# Nanobody substitutions against E2/UBC family protein E

The target is bacterial E2/UBC family protein E.

Target sequence: MSIPDRDTTFLRERGYEWEVVPDPAGSSCVIVRGFDVSGGGFTPAATDLMVRIPPQYPMTPLDMWYCDPPIRLSTNGQFAQASEVIESHIGRSWQRFSRHLNGGWRPGIDSLRSFFALIQRELQGAGRA

Starting nanobody, numbered sequentially along the chain: EVQLVESGGGLVQPGGSLRLSCAASGFTFRYFHMSWVRQAPGKGLEWIGRITFSGTTNYNPSLKSLVTISRDNSKNTLYLQMNSLRAEDTATYYCARVLIYGDGDNQAFDIWGQGTTVTVSS

In silico complex, binder last:
Amino acid sequence: MSIPDRDTTFLRERGYEWEVVPDPAGSSCVIVRGFDVSGGGFTPAATDLMVRIPPQYPMTPLDMWYCDPPIRLSTNGQFAQASEVIESHIGRSWQRFSRHLNGGWRPGIDSLRSFFALIQRELQGAGRA
Amino acid sequence: EVQLVESGGGLVQPGGSLRLSCAASGFTFRYFHMSWVRQAPGKGLEWIGRITFSGTTNYNPSLKSLVTISRDNSKNTLYLQMNSLRAEDTATYYCARVLIYGDGDNQAFDIWGQGTTVTVSS
């Protein structure tokens, strides 16, 4: 199983430690290990970040991201908005961040890079939910 | 249960060296920043330094030449190496898990160990 070359290039450019794990349901799970969230106001300081790549990607949008261990807002110990659901994928339990693009996905233009910009804005930008 | 347990304290001569350990359990140690803090008898808390989850260190400038913080994530253990110890380094030494990360001693800790006592005396 593989993901598009543009996406592996992106992951390499960022210097992430990453892997791709097939999901029996047909998606590929991209895991970035030790994704730093301390600058976003979360605890723990890092988490494994997972994005599910559907079979028809990039025609099908990326949607939602996942964290293991779960992360909480440092100031009050609460989960960020719509991030309290736990799902099982690829033999692990993941905290789900329910974020949706709502028709803003541009097939052939948007990619893991543009989706990660969204993730970074929320998880590395001062704890914005 | 989340736990931090310090060890390695004791009596040491001036000019001596000592290595303290902090055993962590009950949480994903490798994904937390960690700090050492000390308290001399009758004094307030003094931050010694911090090590990030990825191994980058930052030290109290007044102690930087005397201390080295390291971590072994495979053993869930935090270390403090102290050299050229002086009587004023007599204190209880605590490891602490960082909750809120800030510059220098501008941070918050949510889990503390019970401390290990270092006495520097002739």

All structures and binding changes here are computational predictions, not measurements.

## CDR1 and the neighbouring loops

Trial 1 makes Y31H in the starting nanobody, our initial baseline. In CDR1, Y31 rests against target G34, A46, T47, D48 and P69. Its side chain hydrogen-bonds to target D48 and the G34 backbone, while its main chain pairs with target A45 and A46. The variant is predicted to bind much less tightly than the baseline, and no reliable complex emerges. Histidine is aromatic and polar, but probably too short to reach the partners of the tyrosine hydroxyl.

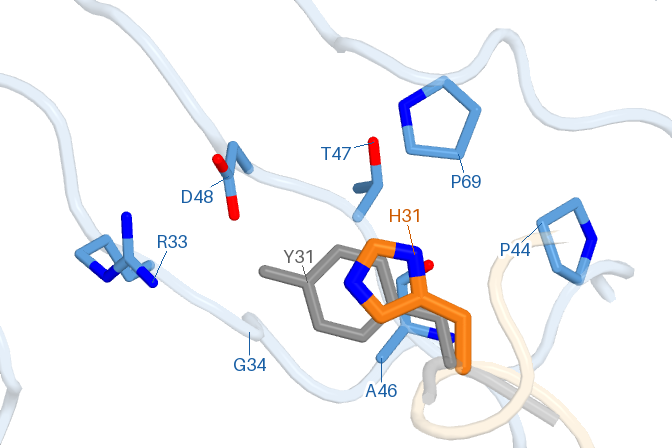
Y31H, with the old side chain gray, the new one orange, and target R33, G34, P44, A46, T47, D48 and P69 blue. These views use one predicted model apiece and draw its polar contacts as dashes; only those that persist from model to model count as bonds in the text.

Trial 2, Y31D/L99I, changes the same tyrosine along with a CDR3 leucine that touches target T43 and S74 and has a backbone hydrogen bond to the latter. Predicted affinity falls steeply from the baseline, and the binder cannot be placed with confidence. Aspartate removes the ring and may repel target D48, though L99I could share the blame.

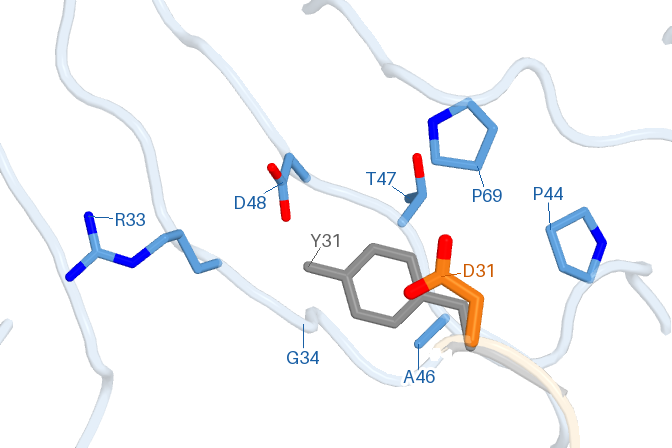
Y31D overlaid on the baseline pose, near target G34, A46, D48 and P69.

Trial 3 is F53K/I100T. In CDR2, F53 lies against target D36 and A46, while I100 in CDR3 only grazes target S74. Carrying both substitutions, the nanobody is expected to be a far weaker binder than the baseline. Lysine might seem a natural partner for target D36, but there is no dependable pose to show which substitution does the damage.

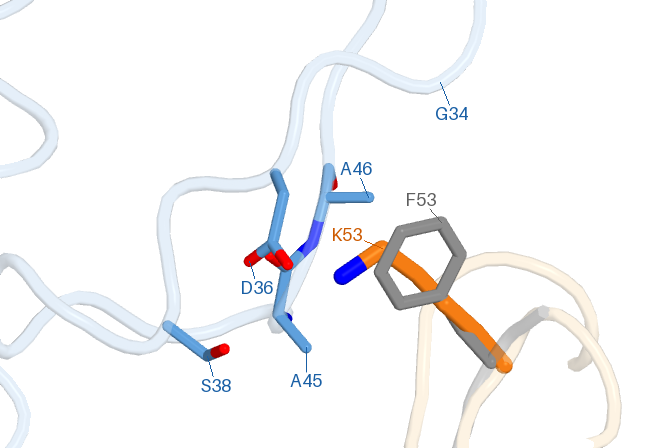
F53K overlaid on the baseline pose, near target D36, A45 and A46.

Trial 4 tries Y31I, replacing the tyrosine that bridges target G34 and D48 with a branched aliphatic residue. This variant is modelled as binding far less tightly than the baseline, with no convincing pose. Hydrophobicity alone apparently cannot stand in for a flat ring tipped with a hydroxyl.

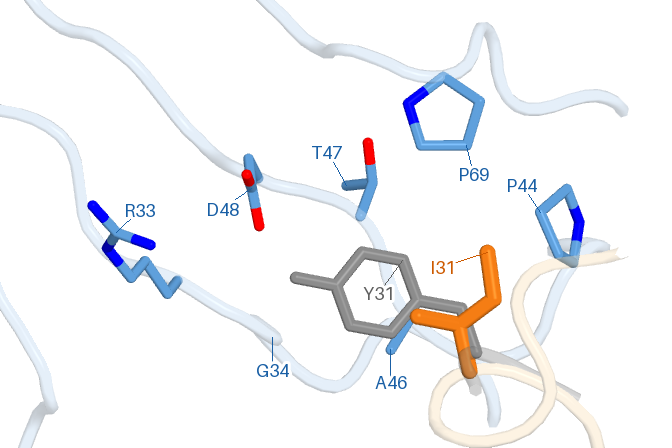
Y31I beside target G34, A46, D48 and P69.

Trial 5, F53D/L99V, swaps the ring beside target D36 and A46 for an acid and shortens the leucine on target T43 and S74. Relative to the baseline, computed affinity drops sharply, and the binding geometry is uncertain. Repulsion from target D36 and lost CDR3 packing are both plausible causes.

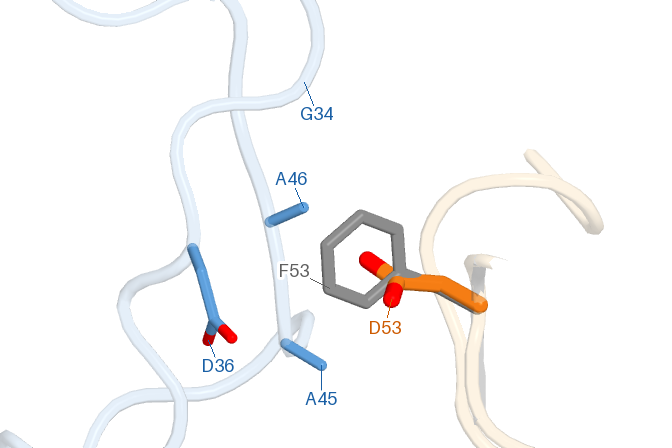
F53D overlaid on the baseline pose, near target G34, D36, A45 and A46.

## Around target P44 and D36

Trial 6 is F32W/S54R. Binder F32 sits against target P44, while S54 in CDR2 has no consistent partner. With this pair, the nanobody is predicted to be a stronger binder, and it becomes the baseline.

W32 covers target T43 as well as P44, and R54 forms a salt bridge with target D36. Binder F53 also gains target A45, although H33 loses its hydrogen bond to target S38 and L99 lets go of target S74. The broader ring and the complementary charge could each help, but this trial cannot separate them.

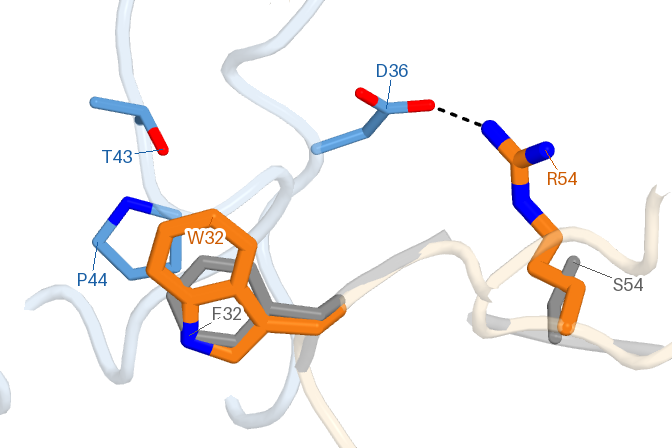
F32W/S54R with target D36, T43 and P44.

Trial 7, Y31D/R54L, replaces the binder's partners for two target acids, D48 and D36. The variant is predicted to bind much less tightly than the baseline and has no trustworthy pose. Both trials containing Y31D fare similarly, which points to the missing tyrosine, though leucine also cannot form a salt bridge.

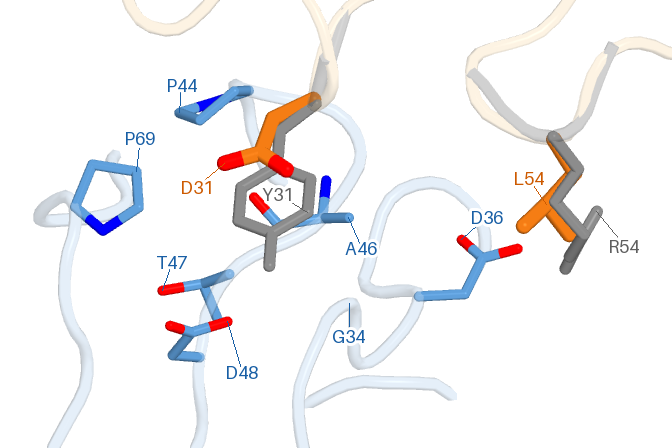
Y31D/R54L overlaid on the baseline pose, near target G34, D36, D48 and P69.

## CDR3 at target S74 to N76, and the patch around A45

Trial 8 makes Y101E, at a CDR3 position with no persistent target contact in the baseline. Predicted affinity increases, and the substitution is carried forward.

E101 lies against target S74, and their backbones hydrogen-bond. Binder V98 gains a backbone hydrogen bond to target T43, and I100 settles onto target T75 and N76, while W32 and L99 lose their packing against T43. No salt bridge appears, so the benefit may come from a reseated loop more than from the charge.

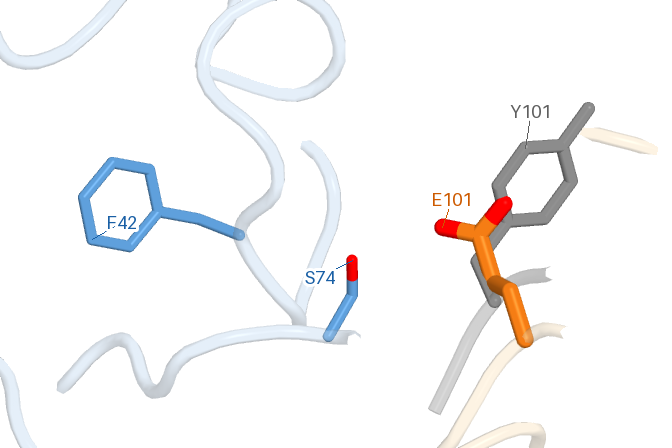
Y101E near target F42 and S74, with the previous binder overlaid on the new pose.

Trial 9 is H33V/I100L. Binder H33 touches target A45, and I100 now touches target T75 and N76. Carrying these substitutions, the nanobody is expected to be a much weaker binder than the baseline.

V33 finds no stable partner, and L100 shifts to target S74 and N76. Binder V98 loses its bond to target T43, and E101 its packing on target S74. Even an isomer of isoleucine may unsettle the loop, but the loss at position 33 could matter as much.

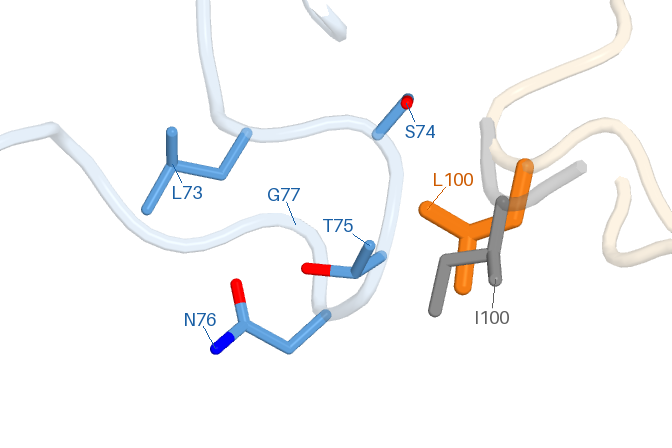
I100L with target L73, S74, T75, N76 and G77.

Trial 10 tests F53H alone, where the phenyl ring meets target D36, A45 and A46. The variant is computed to bind more tightly and becomes the baseline. H53 gives up target A46 but stays against D36 and A45, adding a hydrogen bond to D36. A polar ring probably suits this spot because it can both pack and bond to the carboxylate. The lysine and aspartate tried earlier, each alongside another substitution, offer polarity without a ring.

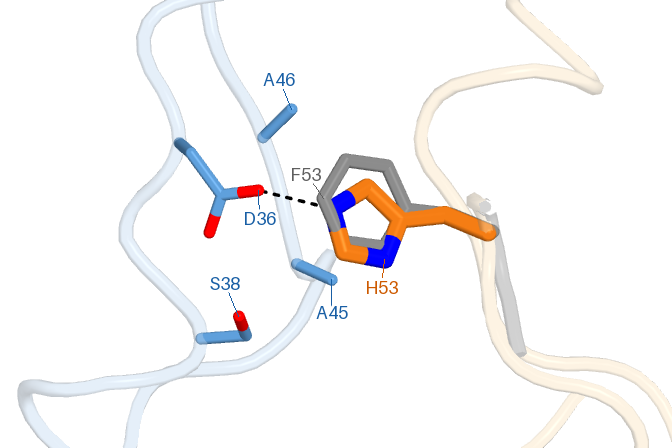
F53H with target D36, S38, A45 and A46.

Trial 11, E101Y/Q107E, returns tyrosine to the position contacting target S74 and changes a CDR3 glutamine that has no regular partner. Modelled affinity rises over the baseline, and both substitutions are kept.

Y101 retains the backbone pairing with target S74, adds another backbone hydrogen bond to it, and bonds to the target F42 backbone. It also nestles against target F42, T43 and S74, while binder I100 picks up S74. E107 still makes no lasting contact. The contacts do not explain why the same tyrosine is idle before trial 8 and engaged here; an indirect effect of E107 or H53 is possible.

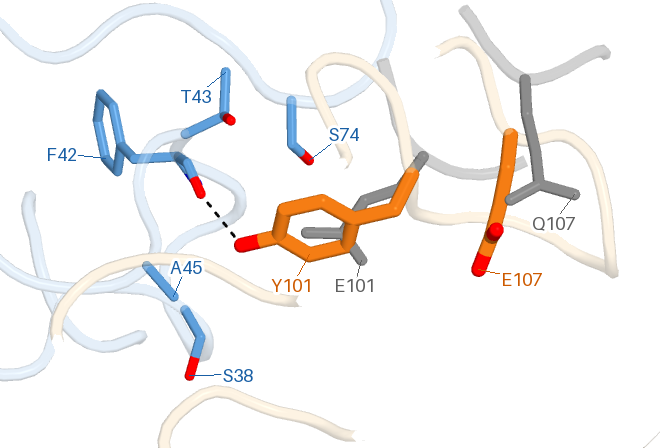
E101Y/Q107E with target S38, F42, T43, A45 and S74.

Trial 12 makes I100Q, where isoleucine spans target S74, T75 and N76. With glutamine, the nanobody is predicted to be a far weaker binder than the baseline, and its placement becomes unreliable. Although those target residues are polar, they seem to prefer a compact, branched hydrophobic neighbour to a flexible amide.

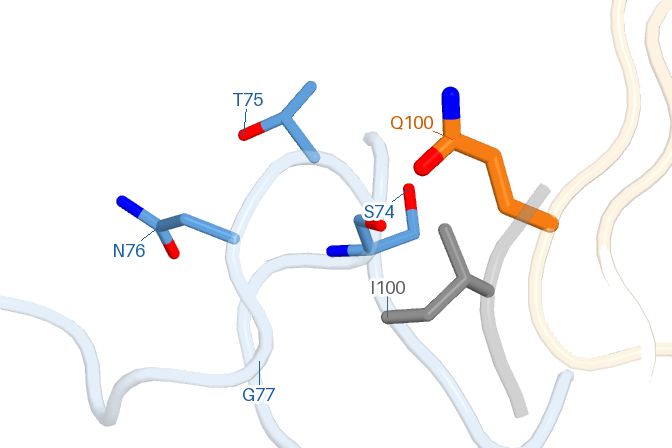
I100Q with target S74, T75, N76 and G77.

## Side chains across the three loops

Trial 13, W32V/R54N, shrinks both the residue on target P44 and the one salt-bridged to target D36. This variant is expected to bind much less tightly than the baseline. V32 and N54 only brush their respective partners, suggesting that reach matters at one or both positions.

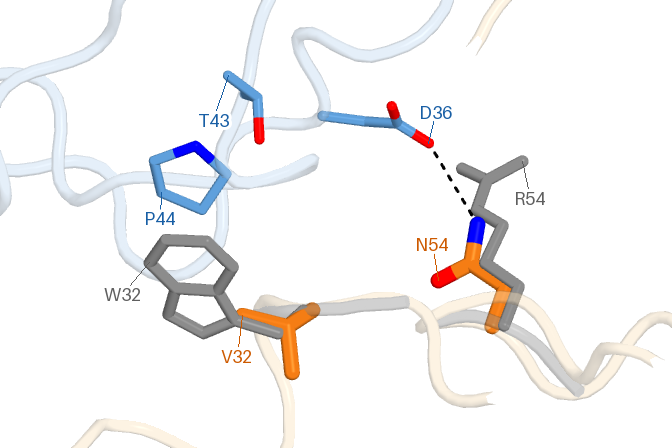
W32V/R54N with target D36, T43 and P44.

Trial 14 is Y31A, trimming the side chain that bonds to target G34 and D48 down to a methyl group. Predicted affinity decreases against the baseline. A31 keeps the main-chain bonds to target A45 and A46 and touches P44 and A46, but loses the tyrosine's wider network. The penalty is milder than with histidine or isoleucine, perhaps because alanine leaves the backbone pairing undisturbed, or because this baseline has more support elsewhere.

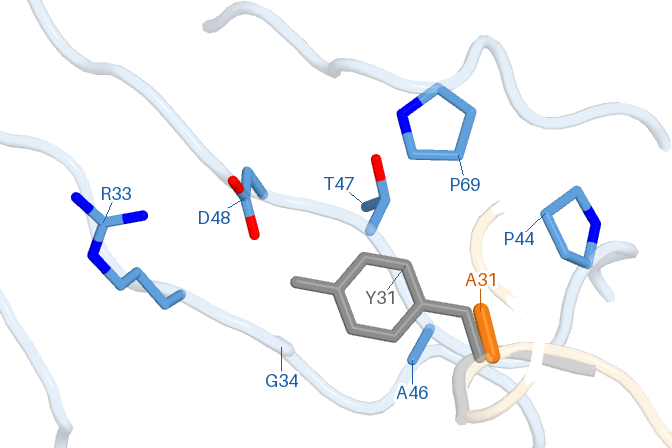
Y31A with target G34, P44, A46, D48 and P69.

Trial 15, R54K, exchanges the arginine paired with target D36 for another cation. Carrying lysine, the nanobody is predicted to bind about as well as the baseline, which keeps R54. K54 rests against target D36 without a modelled salt bridge, so a long, positive side chain nearby may be enough.

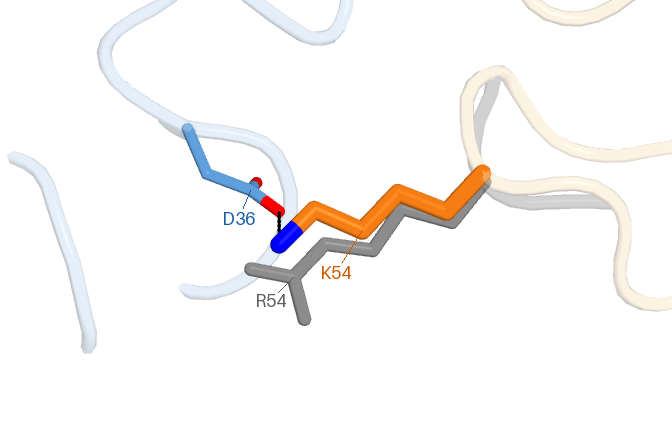
R54K beside target D36.

Trial 16, W32A/I100N, removes the ring on target P44 and puts an amide at the position facing target S74 to N76. The variant is computed to bind far less tightly than the baseline, with no credible pose. This echoes I100Q and W32V/R54N, so lost packing at either site could be responsible.

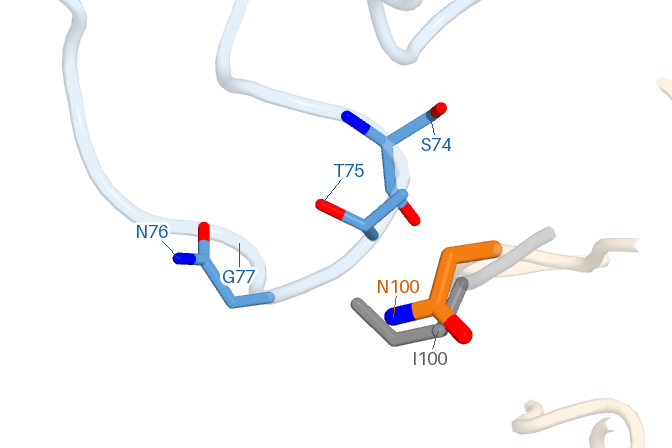
I100N overlaid on the baseline pose, near target S74, T75, N76 and G77.

## The whole interface

The highest-ranked design is the trial 11 variant, which differs from the start by F32W/F53H/S54R/Q107E. It is predicted to bind far better than the starting nanobody, through a confidently modelled interface.

Its sequence: EVQLVESGGGLVQPGGSLRLSCAASGFTFRYWHMSWVRQAPGKGLEWIGRITHRGTTNYNPSLKSLVTISRDNSKNTLYLQMNSLRAEDTATYYCARVLIYGDGDNEAFDIWGQGTTVTVSS

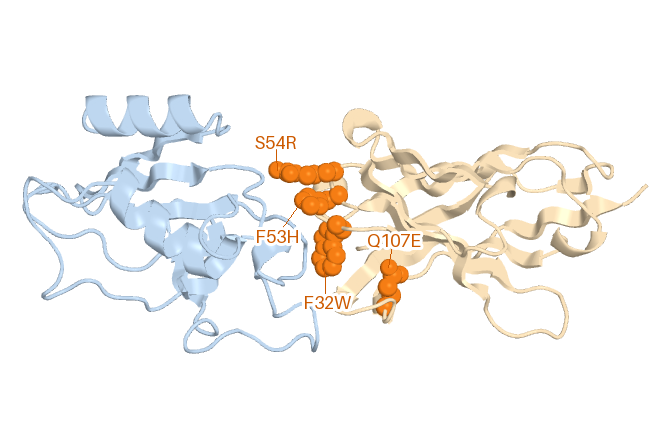
The whole complex, with the target pale blue, the binder pale orange and the F32W/F53H/S54R/Q107E side chains as orange spheres.

In CDR1, the predictions favor tyrosine at binder position 31, with its hydroxyl reaching target G34 and D48 and its backbone paired with A45 and A46. They also lean toward a large aromatic at 32, over target P44. In CDR2, they favor meeting target D36 with a hydrogen-bonding ring at 53 and a long cation, arginine or lysine, at 54.

In CDR3, the preferred arrangement has a backbone hydrogen bond from L99 to target T43, isoleucine at 100 against target S74 to N76, and tyrosine at 101 across target F42, T43 and S74. Binder E107 accompanies this arrangement without a clear role.

The clearest things to avoid are replacing Y31 and putting a polar side chain at 100. Small residues at 32, valine at 33, lysine or aspartate at 53, and leucine or asparagine at 54 also look unfavorable, though that evidence comes only from paired substitutions.